# Design review: a minibinder against the autoproteolytic subunit of DNA polymerase V

Target sequence: MKEDNHTRVNAIWGFEARTSLEVPLFTAGISAGFPSPADDFIDARLDLNEFLIAHPAATFFVRVEGTSMIEAGIHPGDILIVDRALEAKPGSIVIAVIDGEFTVKRFHCAGGRRLLLAENPRFSPIEITEGMNAEVWGVVSYVIHRV

Starting binder sequence: EEEIEVTRKELVELLKGQQPVIALPFAKTLLRAVRRRGHHHHHHRRDVEFLEKLAEAIEKGELDAYAENFEDDDETIRVPRRLVEQARRVFPRR

Structure prediction before any mutation:
Amino acid sequence: MKEDNHTRVNAIWGFEARTSLEVPLFTAGISAGFPSPADDFIDARLDLNEFLIAHPAATFFVRVEGTSMIEAGIHPGDILIVDRALEAKPGSIVIAVIDGEFTVKRFHCAGGRRLLLAENPRFSPIEITEGMNAEVWGVVSYVIHRV
Amino acid sequence: EEEIEVTRKELVELLKGQQPVIALPFAKTLLRAVRRRGHHHHHHRRDVEFLEKLAEAIEKGELDAYAENFEDDDETIRVPRRLVEQARRVFPRR
């Protein structure tokens, strides 16, 4: 039987703004049935760099593989936007470095303990301690999933 | 565990041009792995010192200058295959 693999990073890029693209944001057609002409809500323009990138110097993109985070909405081949300026909070999805491997985990705090969890009950939590080679590298702010 | 030999040049070039925050966790993990292997291995002290200076150079943003010392360096270091393969996957050649 094919087993879940830990979701891990297989490519990483820094942010560089080489192009500026503004696209229409359509919101009215989703609200069930009183569409205005597209011109009425297209007056707003969306700059994806401004929308997605809160801290350009601290932002990285990663492609992932593995299936252990599917229940968190992260699938093999997805691109994640990672912000190293954000503080991980309980429930954050993070990139963690565990024994030199960049992996995707859910961050948790329980009883003063900092934990890295897969979204797969077959995997044991990993505790971040002085003796473990595990640390939070950055917080995932967005998932880009191609359909 | 399973190890391969890579030249010091190859290892430095793998990390060259990467941002310190990306490269440093890898270098520190290599250093930890080599330290744990034990001082009874051939070239243990040399290899530890090399990796310590590598991590320091990355942290200070001086890896490009440090790398110049290894342009013709064919000396090898034994490192875990898993770590090198992880780095080759994450750090594509430029």
């Amino acid at each position: 039987m094919k087993e879940d693999n830990h979701t891990r990073v297989n490519a990483i890029w820094g942010f560089e703004a080489r192009t500026s693209l503004e696209v229409p944001l359509f919101t009215a057609g989703i609200s069930a049935g009183f569409p205005s002409p597209a011109d009425d809500f297209i007056d707003a323009r969306l700059d994806l760099n401004e929308f997605l990138i809160a801290h350009p110097a601290a932002t990285f993109f990663v492609r992932v593989e593995g299936t252990s985070m599917i229940e968190a909405g992260i699938h093999p081949g997805d691109i994640l936007i990672v912000d190293r300026a954000l503080e991980a909070k309980p429930g954050s999805i993070v990139i963690a470095v565990i024994d030199g491997e960049f992996t995707v985990k859910r961050f948790h705090c329980a009883g003063g303990r900092r934990l890295l969890l897969a979204e797969n009950p077959r995997f044991s939590p990993i505790e971040i301690t002085e003796g473990m080679n595990a640390e939070v590298w950055g917080v995932v702010s967005y998932v880009i999933h191609r359909v | 565990e399973e190890e391969i030999e890579v030249t010091r040049k190859e290892l430095v070039e793998l990390l060259k041009g990467q941002q310190p925050v990306i490269a440093l966790p890898f270098a520190k993990t290599l250093l930890r792995a080599v330290r744990r292997r034990g001082h009874h291995h051939h070239h243990h002290r040399r290899d530890v010192e090399f990796l310590e200076k590598l991590a320091e150079a990355i942290e200070k943003g001086e890896l490009d200058a440090y790398a110049e010392n290894f342009e013709d360096d064919d000396e090898t270091i034994r490192v875990p295959r898993r770590l090198v393969e992880q780095a080759r996957r994450v750090f594509p050649r430029r």

The target was the autoproteolytic subunit of bacterial translesion error-prone DNA polymerase V, and the binder was a 94-residue miniprotein. The site lay mostly on target strands, which presented hydrophobic Ile12, Phe60, Val97, Phe102 and Trp137 alongside acidic Glu101 and Glu135. Target loops added Asp99, Gly100 and the stretch from Gly131 to Asn133. The binder met this surface mainly with helix 2, helix 5 and its C-terminal tail.

All structures and effects on binding described here came from computation, with no experiment behind them. Each mutant was built on and compared with the working design, meaning the best design up to that point. Every swap was in the binder.

## Helix 2 and the hydrophobic strands

The first mutant combined Phe26Arg in helix 2 with Lys53Arg in helix 3. Neither original residue had a consistent contact with the target. The modelled interface improved, and both swaps entered the working design. Arg26 only grazed target Phe102 and Arg53 found no partner, but the binder shifted. Its Ile22 traded target Phe60 for Phe102, and its Arg32 formed a salt bridge with target Glu135. The benefit may have come from this repositioning, though neither swap could be credited alone.

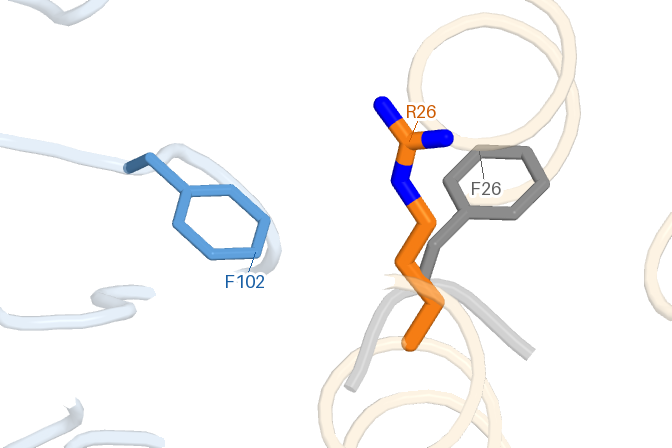
Phe26Arg beside target Phe102, with the old side chain in gray, the new one in orange and the target in blue. In every panel, a dashed line is a polar contact in that particular model; the text follows the consensus of the predictions, so the two can differ.

Pro25Phe replaced a helix 2 proline that rested against target Val97 and Phe102. Predicted binding was much weaker, and the swap was dropped. The binder could no longer be placed reliably on the target. Although phenylalanine suits hydrophobic surroundings, its ring was probably too large for a spot where the helix approached so closely.

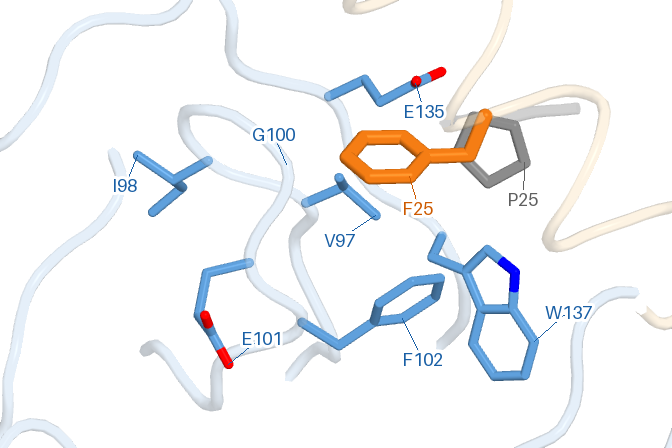
Pro25Phe laid onto the earlier pose, among target residues including Val97, Phe102 and Trp137.

## Helices 5 and 2 at the target's loops

In helix 5, Gln86Ser shortened a residue that hydrogen-bonded to the backbone of target Asp99 and lay against Gly100. The modelled interaction got stronger, so the serine was carried forward. It kept both contacts, while binder Arg26 gained a hydrogen bond to the target's Gly100 backbone and binder Leu83 settled against Asp99. Some other contacts lapsed, including the bond from binder Arg82 to the Asp99 backbone. The smaller side chain may have let its neighbours fit around this target loop more comfortably.

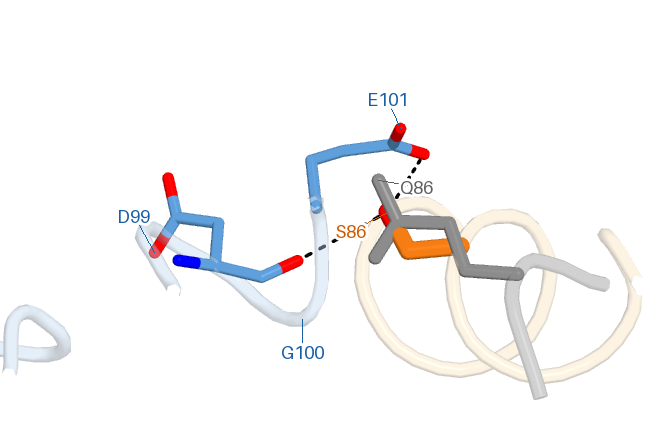
Gln86Ser with target Asp99, Gly100 and Glu101.

Leu83His in helix 5 was paired with Arg89Asp in the tail. The leucine had touched target Asp99, and the arginine had formed a salt bridge with target Glu101 while sitting near the target's like-charged Arg8. This mutant was expected to be a much weaker binder and was set aside. His83 added hydrogen bonds to target Asn133 and the Asp99 backbone, but Asp89 made no lasting contact. Exchanging a salt bridge for a negative charge near an acidic patch was a plausible cause, although the histidine could have contributed.

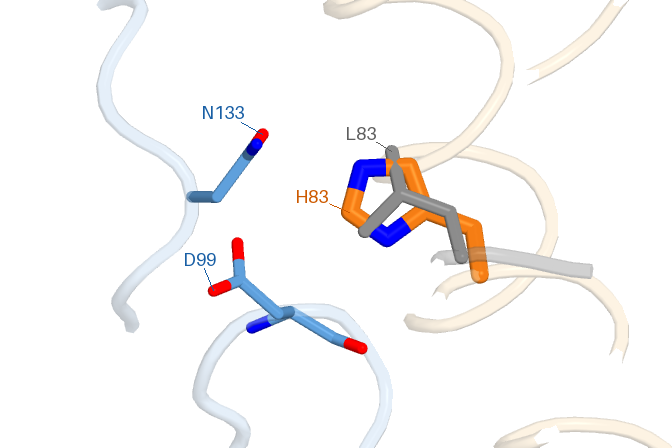
Leu83His with target Asp99 and Asn133.

Arg36Pro and Arg82Pro changed helices 2 and 5 together. Binder Arg36 had hydrogen-bonded to target Asn133 and the Gly131 backbone, and Arg82 had a salt bridge with target Asp99. The modelled interface deteriorated sharply, and the working design stood. Pro36 held no contact, and Pro82 merely brushed target Asp99 and Glu101. Besides removing polar contacts and positive charge, the prolines may have disturbed their helices.

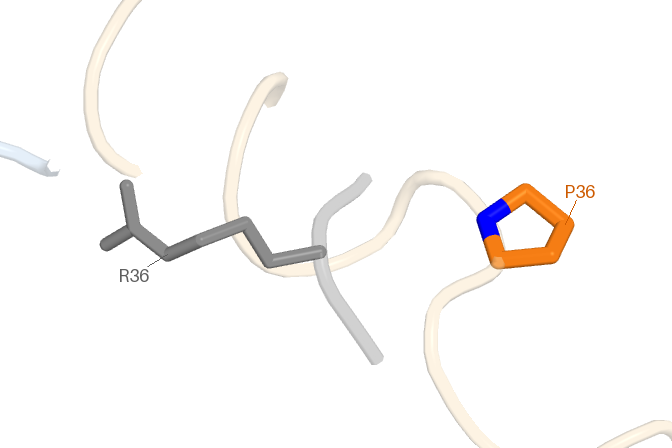
Arg36Pro, with the old binder laid onto the new pose and no target residue near enough to be drawn.

Arg32Gly removed the helix 2 side chain that paired with target Glu135. Predicted binding was about the same, and the arginine stayed. Gly32 made only glancing contact with target Asn133. The salt bridge apparently added little, as often happens when water competes for both charges.

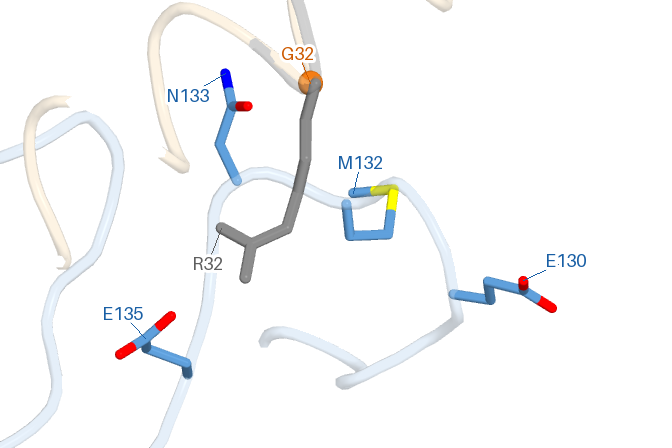
Arg32Gly with target Glu130, Met132, Asn133 and Glu135.

## The start of helix 2 and the tail

Val21Lys came together with Pro25His. Binder Val21 had packed against target Phe60, Arg84 and Trp137, with a hydrogen bond from its backbone to Trp137, while Pro25 sat on target Val97. The modelled interaction got far weaker, and neither swap was kept. No dependable bound arrangement emerged. Histidine, like phenylalanine, may have crowded position 25, and a lysine near target Arg84 could have added repulsion.

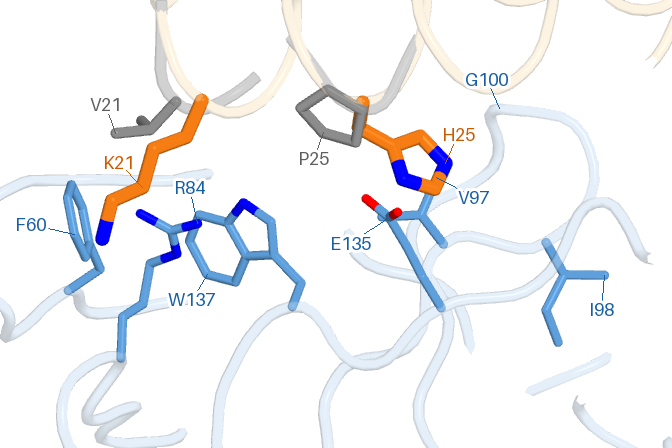
Pro25His and Val21Lys laid onto the earlier pose, near target residues including Phe60, Arg84, Val97 and Trp137.

The next mutant carried Ile22Val and Arg89Pro. Binder Ile22 had leaned on target Ile12 and Phe102, and Arg89 had bridged to target Glu101. Predicted binding was far weaker, leaving the working design as it was. Val22 kept both hydrophobic partners, whereas Pro89 lost the salt bridge. The binder also moved, separating its Arg82 and Leu83 from target Asp99. The contacts pointed more toward position 89, but a cost from the smaller valine could not be excluded.

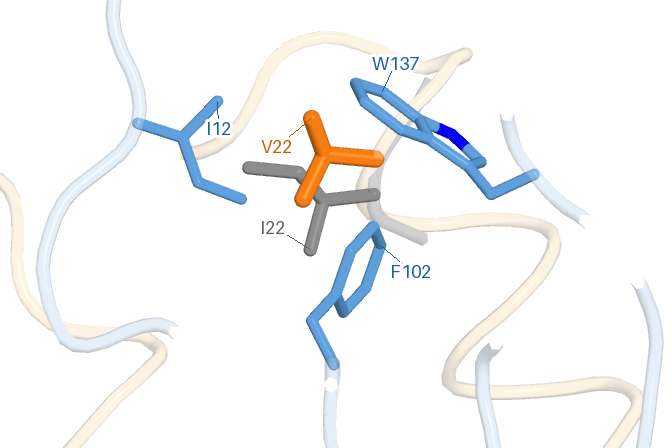
Ile22Val with target Ile12, Phe102 and Trp137.

Further along the tail, Pro92Leu replaced a residue that lay against target Ala11. The modelled interface deteriorated greatly, so the proline remained. Leu92 reached target Trp13 instead, and the pose changed. In helix 2, Val21 lost its packing against target Trp137 and Arg26 lost its bond to the target's Gly100 backbone. Proline's rigidity may have held the tail in a shape compatible with the rest of the interface.

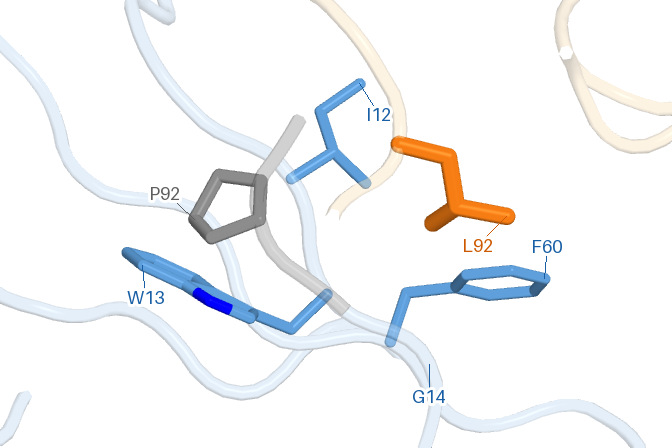
Pro92Leu, with the old binder laid onto the new pose, near target Ile12, Trp13, Gly14 and Phe60.

## Around target Gly100 and Asn133

Arg26Phe restored the starting residue at that position, alongside Leu83Tyr. Binder Arg26 had touched target Gly100 and bonded to its backbone, and Leu83 had rested on target Asp99. The result was expected to be a far weaker binder and was not retained. Phe26 had no persistent partner, while Tyr83 kept the Asp99 contact and hydrogen-bonded to target Asn133. Helix 2 rearranged its packing, with Ile22 leaving target Phe102 for Phe60. Either the missing arginine or the bulky ring at position 83 could have been responsible.

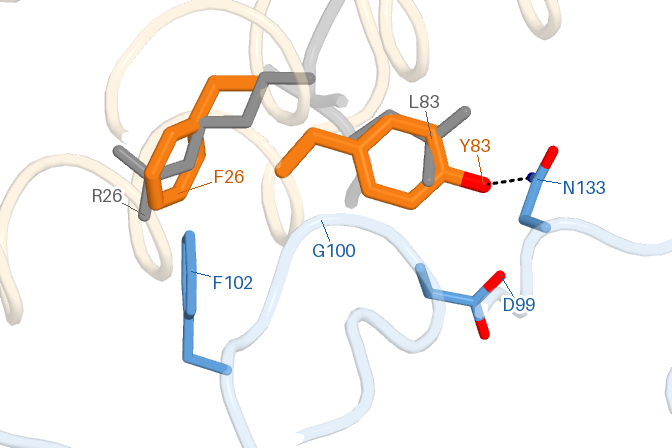
Leu83Tyr and Arg26Phe with target Asp99, Gly100, Phe102 and Asn133.

Arg32Met put a long, neutral side chain in place of the arginine that bridged to target Glu135. The modelled interaction was essentially unchanged, and the swap was not adopted. Met32 lay against target Gly131. Together with the glycine result, this suggested that position 32 needed neither charge nor length.

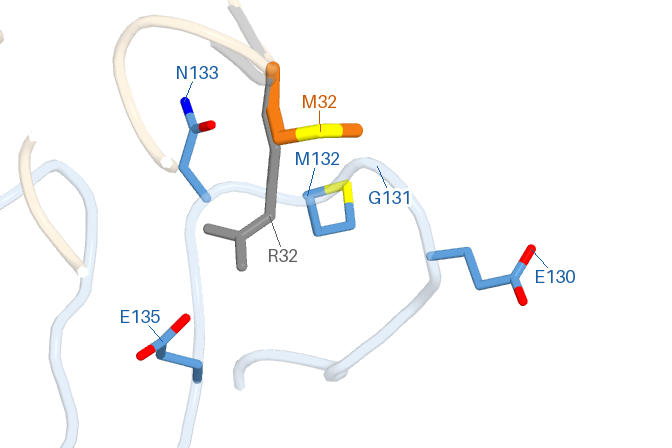
Arg32Met with target residues Glu130 to Asn133, and Glu135.

Val21Pro was combined with Ser86Arg. The valine had contacted target Phe60, Arg84 and Trp137, and the serine had engaged target Gly100 and the Asp99 backbone. Predicted binding was stronger, and this mutant became the working design. Arg86 preserved the serine's contacts and added packing and a salt bridge with target Glu101. Pro21 kept the Phe60 contact and the backbone hydrogen bond to Trp137. Binder Pro25 now also touched target Trp137, and the backbone of binder Thr29 bonded to target Asn133, although Arg26 lost its bond to Gly100. Charge pairing and proline's suitability near the start of a helix were both plausible contributors, and their effects were not separated.

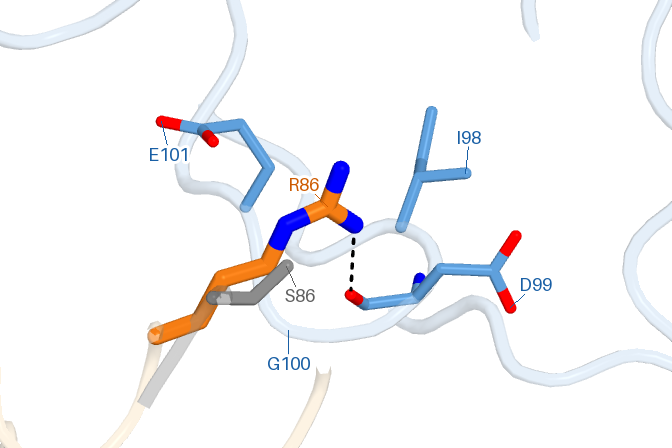
Ser86Arg with target Ile98, Asp99, Gly100 and Glu101.

## The tail, the target's N-terminal strand and Glu101

Arg86Asn and Phe91Leu were made together. Binder Arg86 had spanned target Asp99 to Glu101, and Phe91 in the tail had nestled among target Val9, Asn10, Ala11, Ile12 and Phe102. The modelled interface deteriorated markedly, and both swaps were discarded. Asn86 kept only the bond to the Asp99 backbone, and Leu91 no longer reached Ala11 or Phe102. The lost salt bridge, the reduced hydrophobic packing or both probably accounted for the decline.

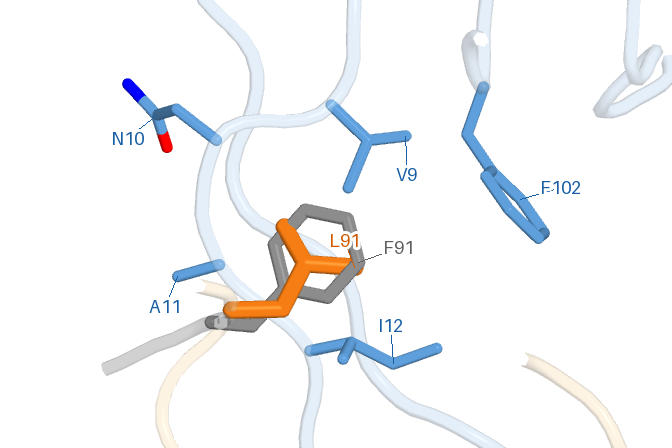
Phe91Leu with target Val9, Asn10, Ala11, Ile12 and Phe102.

Gln19Ile altered a loop residue that only skimmed target Phe60, while Phe91Tyr added a hydroxyl to the ring lying against target Val9 to Ile12 and Phe102. Predicted binding was much weaker, and the working design was kept. Both new residues had the same partners as before, but binder Pro25 lost target Trp137, and binder Arg89 lost a hydrogen bond to the target's Val9 backbone. These small changes did not readily explain so large an effect. Burial of the polar hydroxyl was one possibility.

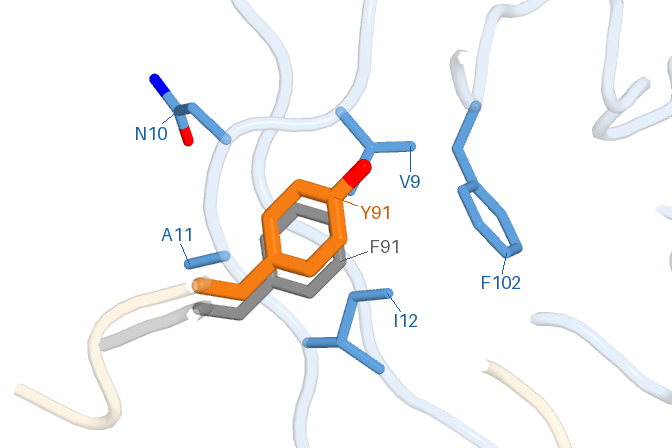
Phe91Tyr with target Val9 to Ile12, and Phe102.

Arg86Glu reversed the charge of a residue paired with target Glu101, and Arg94Ala trimmed the binder's last residue, which lightly touched target Trp13 and Arg63. The modelled interaction got much weaker, so neither went forward. Glu86 still lay against target Gly100 and Glu101, but it lost the Asp99 backbone bond and brought like charges together. Ala94 remained in marginal contact with Trp13, making repulsion at position 86 the likelier cause.

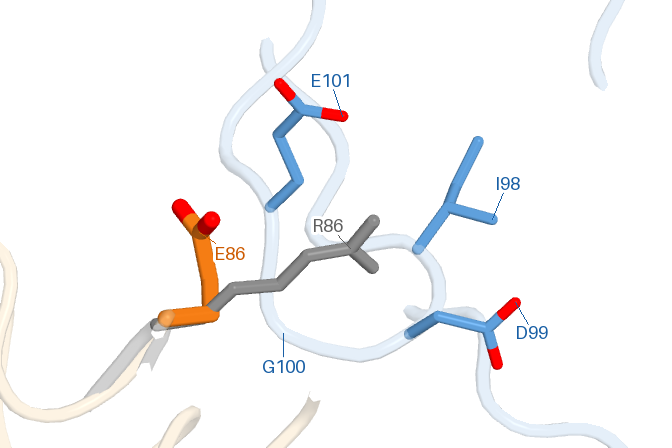
Arg86Glu with target Ile98 to Glu101.

Arg93Lys changed a tail residue whose backbone hydrogen-bonded to target Trp13. Predicted binding hardly moved, and the arginine was retained. Lys93 made the same bond, as might be expected of a main-chain contact. Binder Arg89 lost its bond to the target's Val9 backbone, which suggested that this bond mattered little by itself.

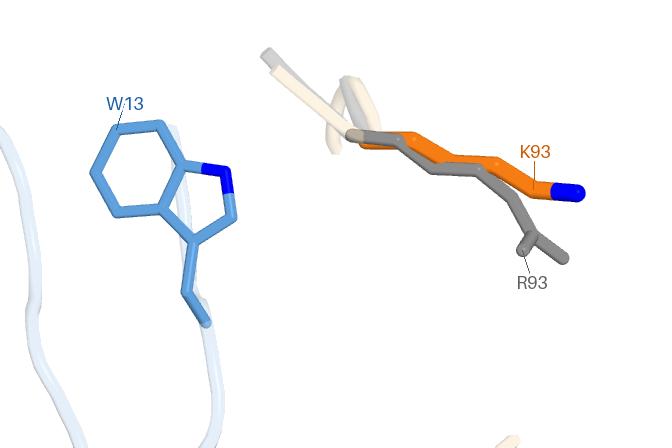
Arg93Lys beside target Trp13.

Ala33Thr in helix 2 accompanied Arg89Leu. The alanine had scarcely reached target Asn133, while the arginine had engaged target Glu101 and the Val9 backbone. This mutant was expected to be a much weaker binder and was dropped. Thr33 gained a hydrogen bond to Asn133 and binder Arg86 gained a salt bridge with target Asp99, but Leu89 had no stable contact. Losing Arg89 was again the likely cost, although it was never replaced on its own.

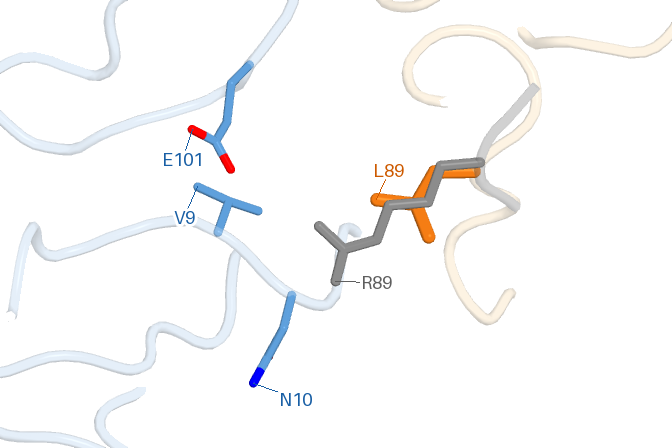
Arg89Leu with target Val9, Asn10 and Glu101.

## The whole interface

The best design overall carried Val21Pro, Phe26Arg, Lys53Arg and Gln86Arg, the last reached by way of serine. Its predicted binding was far stronger than that of the starting design, and its interface was modelled with confidence.

Final binder sequence: EEEIEVTRKELVELLKGQQPPIALPRAKTLLRAVRRRGHHHHHHRRDVEFLERLAEAIEKGELDAYAENFEDDDETIRVPRRLVERARRVFPRR

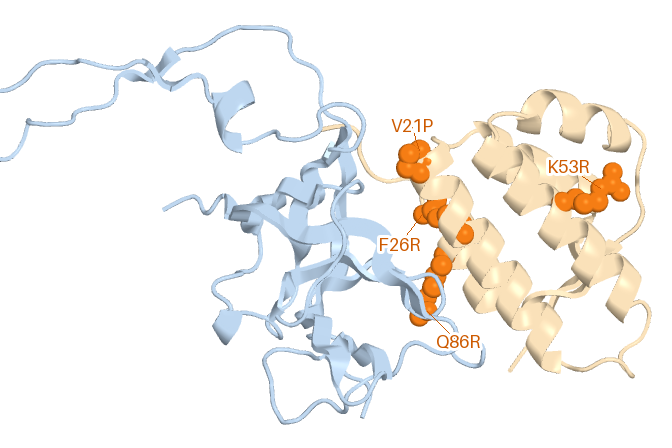
The final complex, with the target in pale blue, the binder in pale orange and the side chains that differ from the start as orange spheres.

## What the target wanted from a binder

The predictions favored compact, nonpolar side chains at the start of helix 2: Pro21 on target Phe60, Ile22 on target Ile12 and Phe102, and Pro25 against target Val97, Phe102 and Trp137. Binder Thr29 and Leu83 covered the target loop around Asp99. In the tail, the favored arrangement had Phe91 among the target's strands, Pro92 on target Ala11 and a backbone bond from position 93 to target Trp13.

Near target Glu101, the predictions favored arginine at binder positions 86 and 89, although that evidence, like the case for Phe91, came from paired swaps. Position 32 tolerated glycine or methionine, and position 93 accepted lysine.

The changes most clearly disfavored in the models were a large ring at position 25 and leucine at position 92. Paired swaps also argued against acidic residues facing target Glu101, lysine at 21, rings at 83 and prolines at 36 and 82. Added side-chain hydrogen bonds to target Asn133 did not rescue predicted binding in the mutants that gained them.